Biochemist: A lysine flanked by two more lysines sits on a helix of our target, a SUI1 domain-containing protein. The binder is an antibody Fv.

Target: MSIENLKTHDPFAEADEDTGETKQAQNYIHIRIQQRNGRKTLTTVQGLPKKFDQKKILKVIKKKFACNGTIVSDTDMGEVIQLQGDQRKDVQHFLTDKEGLELSPKSIKVHGF

Starting binder: VH: QVQLQESGPGLVKPSETLSLTCTVSGFSDSGYGVHWVRQAPGKGLEWLGVISGSGNTNYNTPFTSRLTISVDTSKNQFSLKLSSVTAADTAVYYCARSLIIGFDHWGQGTLVTVSS VL: EIVLTQSPDFQSVTPKEKVTITCRASQSVDNDLHWYQQKPDQSPKLLIKHAKTLESGIPSRFSGSGSGTDFTLTINSLEAEDAATYYCQQSDDFPFTFGQGTKLEIK

Folding the sequences together gives this model.
Amino acid sequence: MSIENLKTHDPFAEADEDTGETKQAQNYIHIRIQQRNGRKTLTTVQGLPKKFDQKKILKVIKKKFACNGTIVSDTDMGEVIQLQGDQRKDVQHFLTDKEGLELSPKSIKVHGF
Amino acid sequence: QVQLQESGPGLVKPSETLSLTCTVSGFSDSGYGVHWVRQAPGKGLEWLGVISGSGNTNYNTPFTSRLTISVDTSKNQFSLKLSSVTAADTAVYYCARSLIIGFDHWGQGTLVTVSS
Amino acid sequence: EIVLTQSPDFQSVTPKEKVTITCRASQSVDNDLHWYQQKPDQSPKLLIKHAKTLESGIPSRFSGSGSGTDFTLTINSLEAEDAATYYCQQSDDFPFTFGQGTKLEIK
Repeated sequence: MSIENLKTHDPFAEADEDTGETKQAQNYIHIRIQQRNGRKTLTTVQGLPKKFDQKKILKVIKKKFACNGTIVSDTDMGEVIQLQGDQRKDVQHFLTDKEGLELSPKSIKVHGF
Repeated sequence: QVQLQESGPGLVKPSETLSLTCTVSGFSDSGYGVHWVRQAPGKGLEWLGVISGSGNTNYNTPFTSRLTISVDTSKNQFSLKLSSVTAADTAVYYCARSLIIGFDHWGQGTLVTVSS
Repeated sequence: EIVLTQSPDFQSVTPKEKVTITCRASQSVDNDLHWYQQKPDQSPKLLIKHAKTLESGIPSRFSGSGSGTDFTLTINSLEAEDAATYYCQQSDDFPFTFGQGTKLEIK
């Protein structure tokens, strides 16, 4: 199965405007860990380009990393992928690998290393 | 060429721990991990769990308290331990690889009998 | 957990006839449904991946169809070596699950 199945077929998703978005606030993809009240660690992935279908990406990631996960919506951050455990390295690798999303490492910020 | 081979004792006493090893060669970086599946004699296939190359695990619900899957990446060996076994755990145990989706490579399987 | 129910459990079939085996999922699994063939004393063998894609080396008489909850494996002209047990399996969400199996025998 090729990487192309991970992209949306919806042309409106690519037509979503980022017109006027410009600034210094480059659209980084943020990979963070969160600890909930001393319980399980979660990894969050925020800011994936809209050309990607996040549901399909989550399915691939869950299988590849053997972890649970979900997509949550946030008023400020939009859709955020949440993964059980510390998946920061595996996510970074998947996002940049040619068998993954082939994104530039410069567009990704991994927090908490 | 990907190859998987299960090994371990064929007989285990009730209440003891079943311990198996899967040795993998030709493993692809794009694999989703190594899965364990079992089949009781004359019965269907039952998925037990998976481990990724980085050591993440996911276990089928009935086994979460008894099952441990681990990996030694230096030896390309994957281990299964199932504690507190009973006769119901008698089965052929397979390890299998998922390249993208689906189990495209399986070991030959090893029969483990739980008997006094 | 996603339950897969196969139909029929058993079927006795004349060579060269068309065989249809169904698999119904308790909830949508999109196209993450795979088919395996298992002959006695052998490991399962992947036939169809992603509902419809024939695995390399599998004869073209095998085909798969469906999406969501209803899936079909078809053998268009049964041959004697196709006597086996067939399983569907979903990989949409953990835990992965198998159907109960469909045993085909040759008349």

Structural biologist: That lysine is K63. The complexes we discuss are modeled, and every binding outcome is a prediction drawn from them, not a measurement. HC and LC mark the binder's heavy and light chains, each numbered sequentially; unprefixed residues are the target's.

Biochemist: Trial 1 is HC Y32W+N56A+I100W. What do those positions touch?

Structural biologist: HC Y32 rests against K63 and K64, and HC I100 against M1. HC N56, in CDR-H2, touches A66 and hydrogen-bonds to Q87 and the F65 backbone. The mutations are predicted to weaken binding greatly. No reliable pose emerges, so the cause is uncertain.

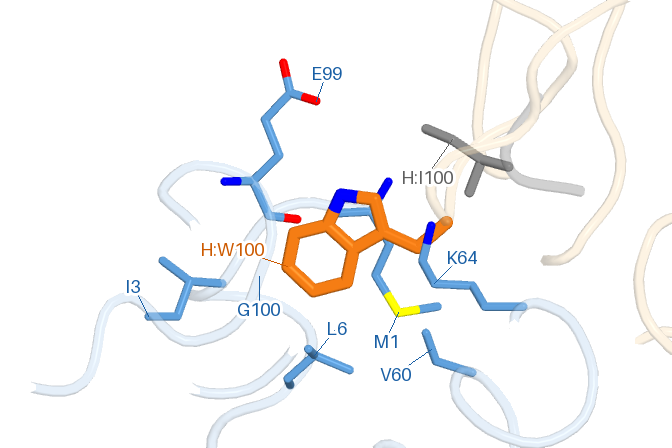
HC I100W near M1, V60 and K64, with the old side chain gray, the new one orange and target residues blue. Only one of the repeated predictions is pictured each time, with dashes for its possible hydrogen bonds; some don't hold up in repeat predictions, and the text doesn't count them.

Biochemist: What about trial 2, HC Y32L + LC D32T?

Structural biologist: Besides that tyrosine, it replaces a CDR-L1 aspartate that salt-bridges K59 and K63. Predicted binding is far weaker than for the parent, our best design so far. The pose is unresolved, but losing a charge beside lysines plausibly hurts.

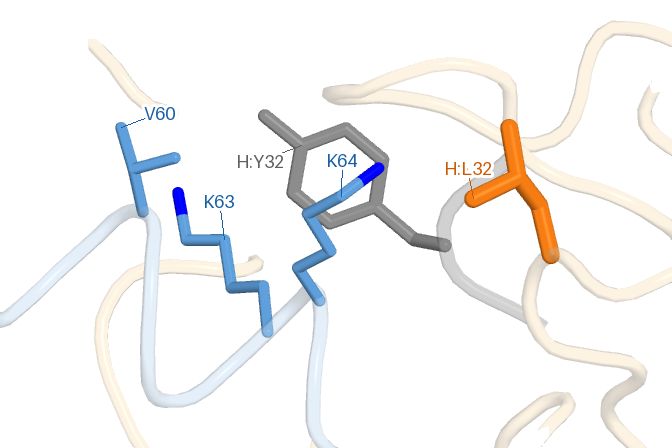
HC Y32L laid onto the parent's pose, near V60, K63 and K64.

Biochemist: And trial 3, HC S30Y+N56L+I100L?

Structural biologist: HC S30, in CDR-H1, only grazes K64; the other two make the contacts I described. This set is predicted to weaken binding. Leucine cannot reproduce HC N56's side-chain hydrogen bonds, though without a dependable pose that explanation is tentative.

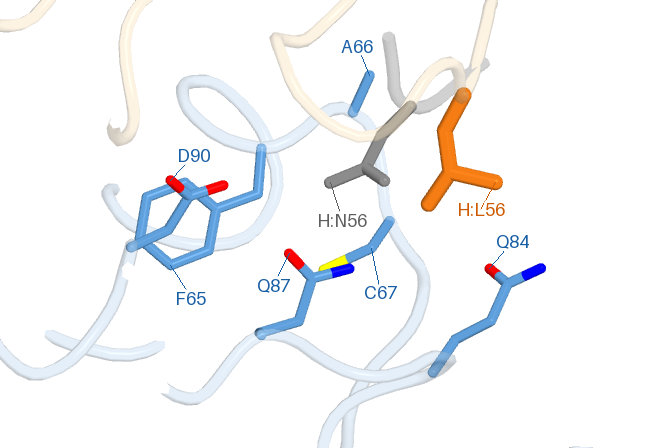
HC N56L near F65, A66 and Q87.

Biochemist: Trial 4 pairs HC G31K + LC S91D.

Structural biologist: HC G31 brushes K64, and LC S91, in CDR-L3, hydrogen-bonds to K63 through its backbone. The pair is predicted to strengthen binding greatly and becomes the parent. LC D91 keeps that bond and adds packing and a salt bridge with K63, while HC K31 pairs with target E99. HC I100 also gains contact with K63, as HC Y32 leaves K64. Better charge matching probably helps, through either mutation or both.

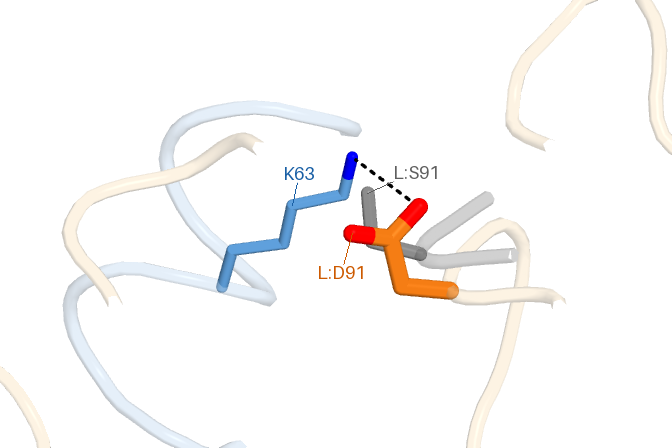
LC S91D beside K63.

Biochemist: How does trial 5, LC D32R+H50Q, fare?

Structural biologist: LC D32 bridges K59 and K63, while LC H50, in CDR-L2, lies against M1 and bonds to its backbone. Binding is predicted to weaken sharply. There is no trustworthy pose, but arginine would likely repel those lysines.

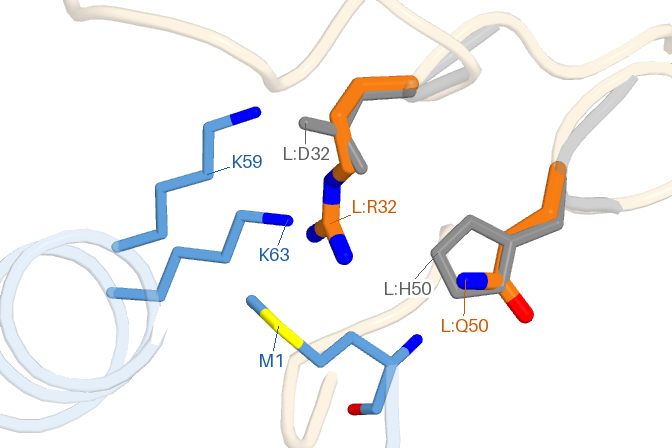
LC D32R+H50Q laid onto the parent's pose, near M1, K59 and K63.

Biochemist: Trial 6 is HC I100L + LC F94W+F96Y.

Structural biologist: HC I100, in CDR-H3, contacts M1 and K63. In CDR-L3, LC F94 covers K62, A66 and C67, and LC F96 skims K63. These mutations are predicted to strengthen binding and are carried forward. LC W94 still packs but also hydrogen-bonds to the K62 and C67 backbones, a possible source of the gain. HC L100 meets V60 and K63, and LC Y96 remains peripheral.

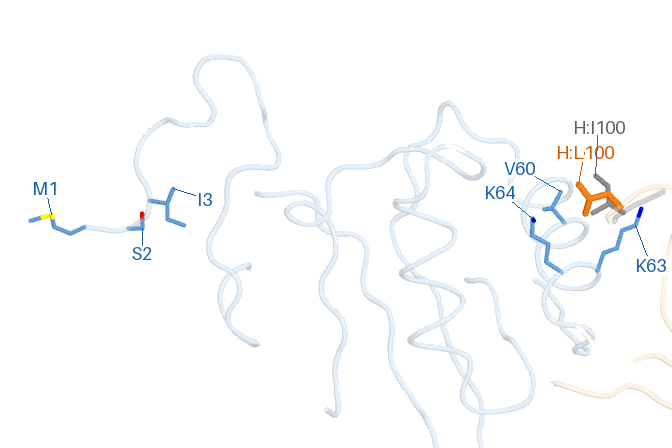
HC I100L near M1, V60, K63 and K64.

Biochemist: What happens in trial 7, HC G33N+I101G?

Structural biologist: Neither original residue touches the target consistently. The prediction is stronger binding, making this the parent. HC N33, in CDR-H1, hydrogen-bonds to the K63 and K64 backbones, perhaps satisfying exposed carbonyls at the helix end. HC G101 makes no lasting contact, but HC L100 shifts onto K64, so either mutation could contribute.

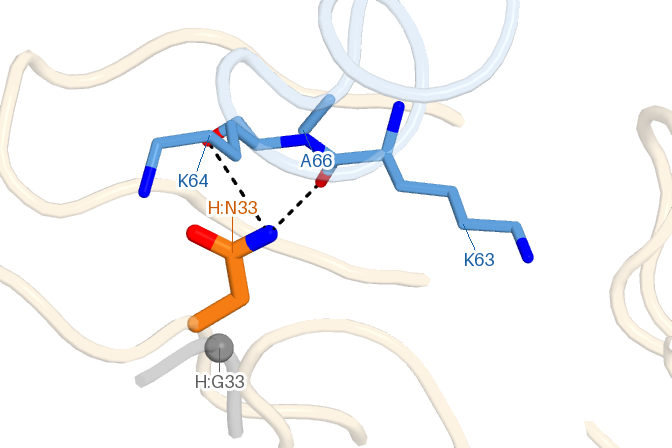
HC G33N near K63, K64 and A66.

Biochemist: Trial 8 brings HC N56K + LC D32P.

Structural biologist: The asparagine holds F65, A66 and Q87; the aspartate holds K59 and K63. Replacing them is predicted to weaken binding severely. HC K56 bonds to Q87 and gains a salt bridge with D90, but loses F65, while LC P32 scarcely reaches K63. The new bridge apparently cannot repay those losses.

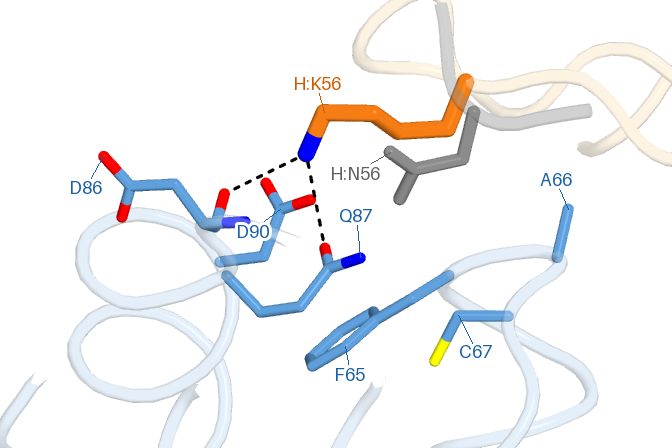
HC N56K near F65, Q87 and D90.

Biochemist: And trial 9, HC N58Q+L100V + LC W94Y?

Structural biologist: HC N58, in CDR-H2, bonds to N68, and HC L100 touches M1 and K64. LC W94 contacts K62, A66 and the C67 backbone. Predicted binding is essentially unchanged, so the parent stays. Glutamine still reaches N68, valine keeps leucine's partners, and tyrosine bonds to the K62 backbone, suggesting that similar side chains can do similar work here.

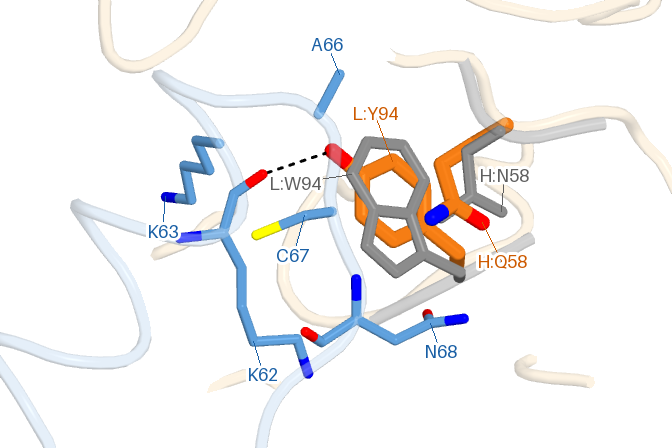
LC W94Y + HC N58Q near K62, A66, C67 and N68.

Biochemist: Trial 10 is HC N33W+L100E.

Structural biologist: The originals bond to the helix backbone and lean on M1 and K64, respectively. Binding is predicted to weaken greatly. HC W33 lies against K64 and A66 without those bonds, HC E100 finds no stable partner, and CDR-H2 loses contacts. Tryptophan may crowd that loop, and glutamate seems a poor replacement for nonpolar packing.

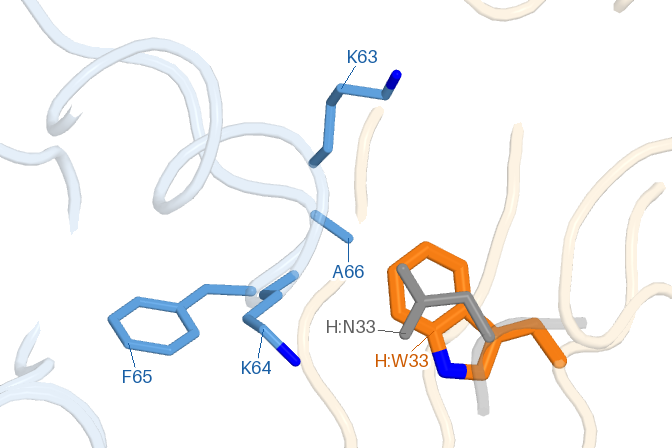
HC N33W near K63, K64, F65 and A66.

Biochemist: What of trial 11, HC S54G+N56F?

Structural biologist: In CDR-H2, HC S54 hydrogen-bonds to D90, beside HC N56's bonds to F65 and Q87. The pair is predicted to weaken binding. Glycine hardly reaches D90 and phenylalanine merely rests on Q87, so lost hydrogen bonding is the likely cost.

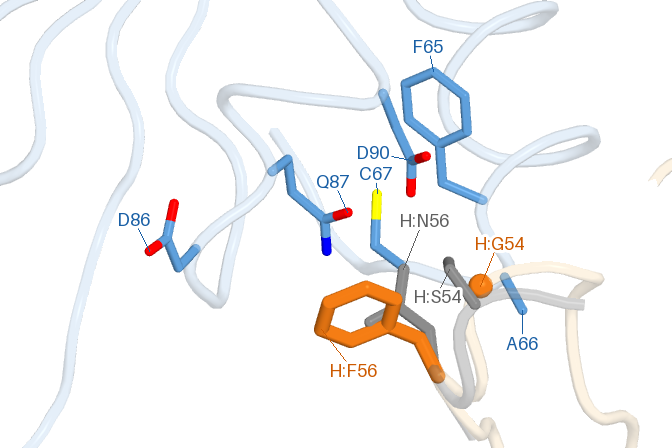
HC S54G+N56F near F65, Q87 and D90.

Biochemist: Trial 12 changes the same loop, with HC S52L+N56I.

Structural biologist: Both original residues sit against F65. Much weaker binding is predicted, with no settled pose to explain it. Bulkier, nonpolar side chains may fit this polar patch poorly.

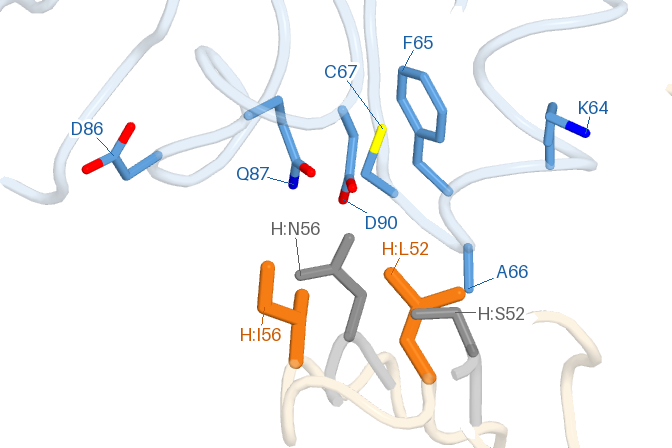
HC S52L+N56I near F65, A66, Q87 and D90.

Biochemist: How about trial 13, HC N33Y+S52R?

Structural biologist: HC N33 bonds to the K63 and K64 backbones, and HC S52 touches F65. These mutations are predicted to weaken binding sharply. Both new residues bond to the K64 backbone, and arginine salt-bridges D90. However, the K63 bond disappears, as does HC S54's bond to D90. The added bulk probably displaces existing contacts.

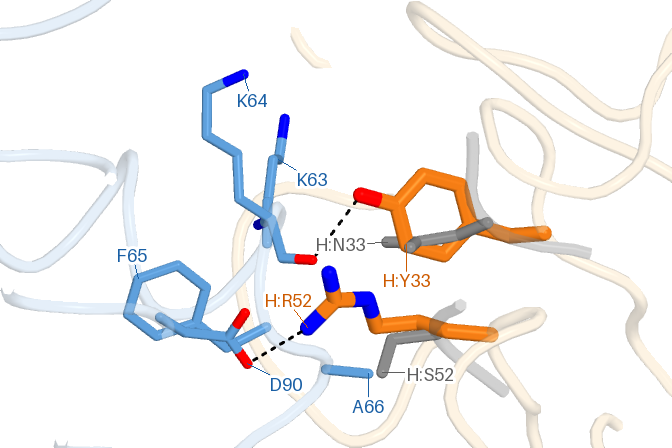
HC N33Y+S52R near K63, K64, F65 and D90.

Biochemist: Trial 14 combines HC L99E + LC D30Q.

Structural biologist: HC L99, in CDR-H3, grazes K64, and LC D30, in CDR-L1, salt-bridges K59. Binding is predicted to hold about level, and the parent is kept. HC E99 pairs with K64 but approaches the like-charged target E99, while LC Q30 holds K59 by a hydrogen bond. Gains and losses may cancel.

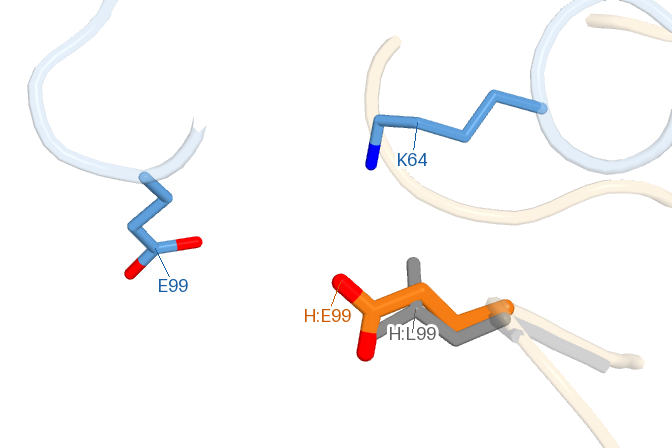
HC L99E near target K64 and E99.

Biochemist: And trial 15, HC N56E + LC D92E+W94L?

Structural biologist: HC N56 bonds to F65 and Q87, LC D92 pairs with K59, and LC W94 spans K62, A66 and C67. The set is predicted to weaken binding. HC E56 only brushes D86 and Q87, LC E92 switches to K62, and LC L94 moves to C67 and N68. Losing the asparagine's bonds may contribute, as may the loss of LC D91's bridge to K63.

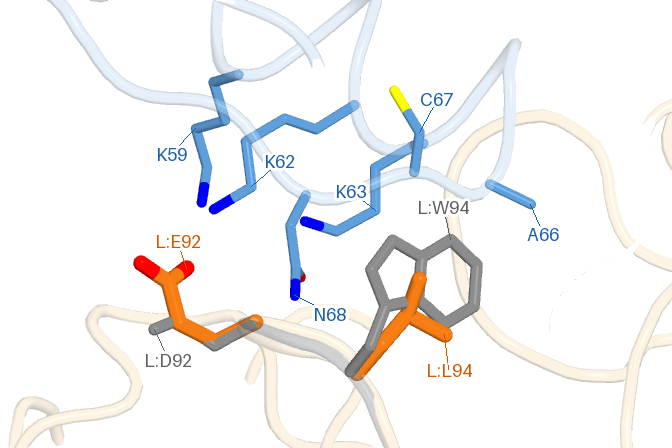
LC D92E+W94L near K59, K62, C67 and N68, with the parent laid onto the new pose.

Biochemist: Which design comes out best overall?

Structural biologist: The one from trial 7, carrying HC G31K+G33N+I100L+I101G + LC S91D+F94W+F96Y. It is predicted to bind far more strongly than the start, with a confidently modeled interface.

Its sequence: VH: QVQLQESGPGLVKPSETLSLTCTVSGFSDSKYNVHWVRQAPGKGLEWLGVISGSGNTNYNTPFTSRLTISVDTSKNQFSLKLSSVTAADTAVYYCARSLLGGFDHWGQGTLVTVSS VL: EIVLTQSPDFQSVTPKEKVTITCRASQSVDNDLHWYQQKPDQSPKLLIKHAKTLESGIPSRFSGSGSGTDFTLTINSLEAEDAATYYCQQDDDWPYTFGQGTKLEIK

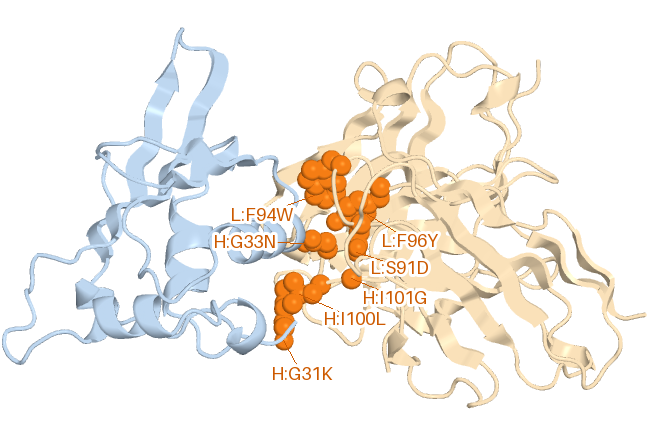
The final complex, with the target pale blue, the binder pale orange and side chains that differ from the start as orange spheres.

Biochemist: So what does this target want from a binder?

Structural biologist: No mutation appears alone, so individual roles are inferred. The predictions favor aspartates at LC 32, 91, 92 and 93, facing K59, K62 and K63, while LC 30 seems to accept aspartate or glutamine. They favor compact polar side chains around the helix end, Q87 and D90: asparagine at HC 33 and 56, serine at HC 52 and 54. An amide at HC 58 suits N68, leucine or valine at HC 100 suits M1 and K64, and a hydrogen-bonding aromatic at LC 94 suits the surface by K62. They argue against removing LC D32's charge, replacing HC N56, putting bulky residues at HC 33 or 52, or placing tryptophan or glutamate at HC 100.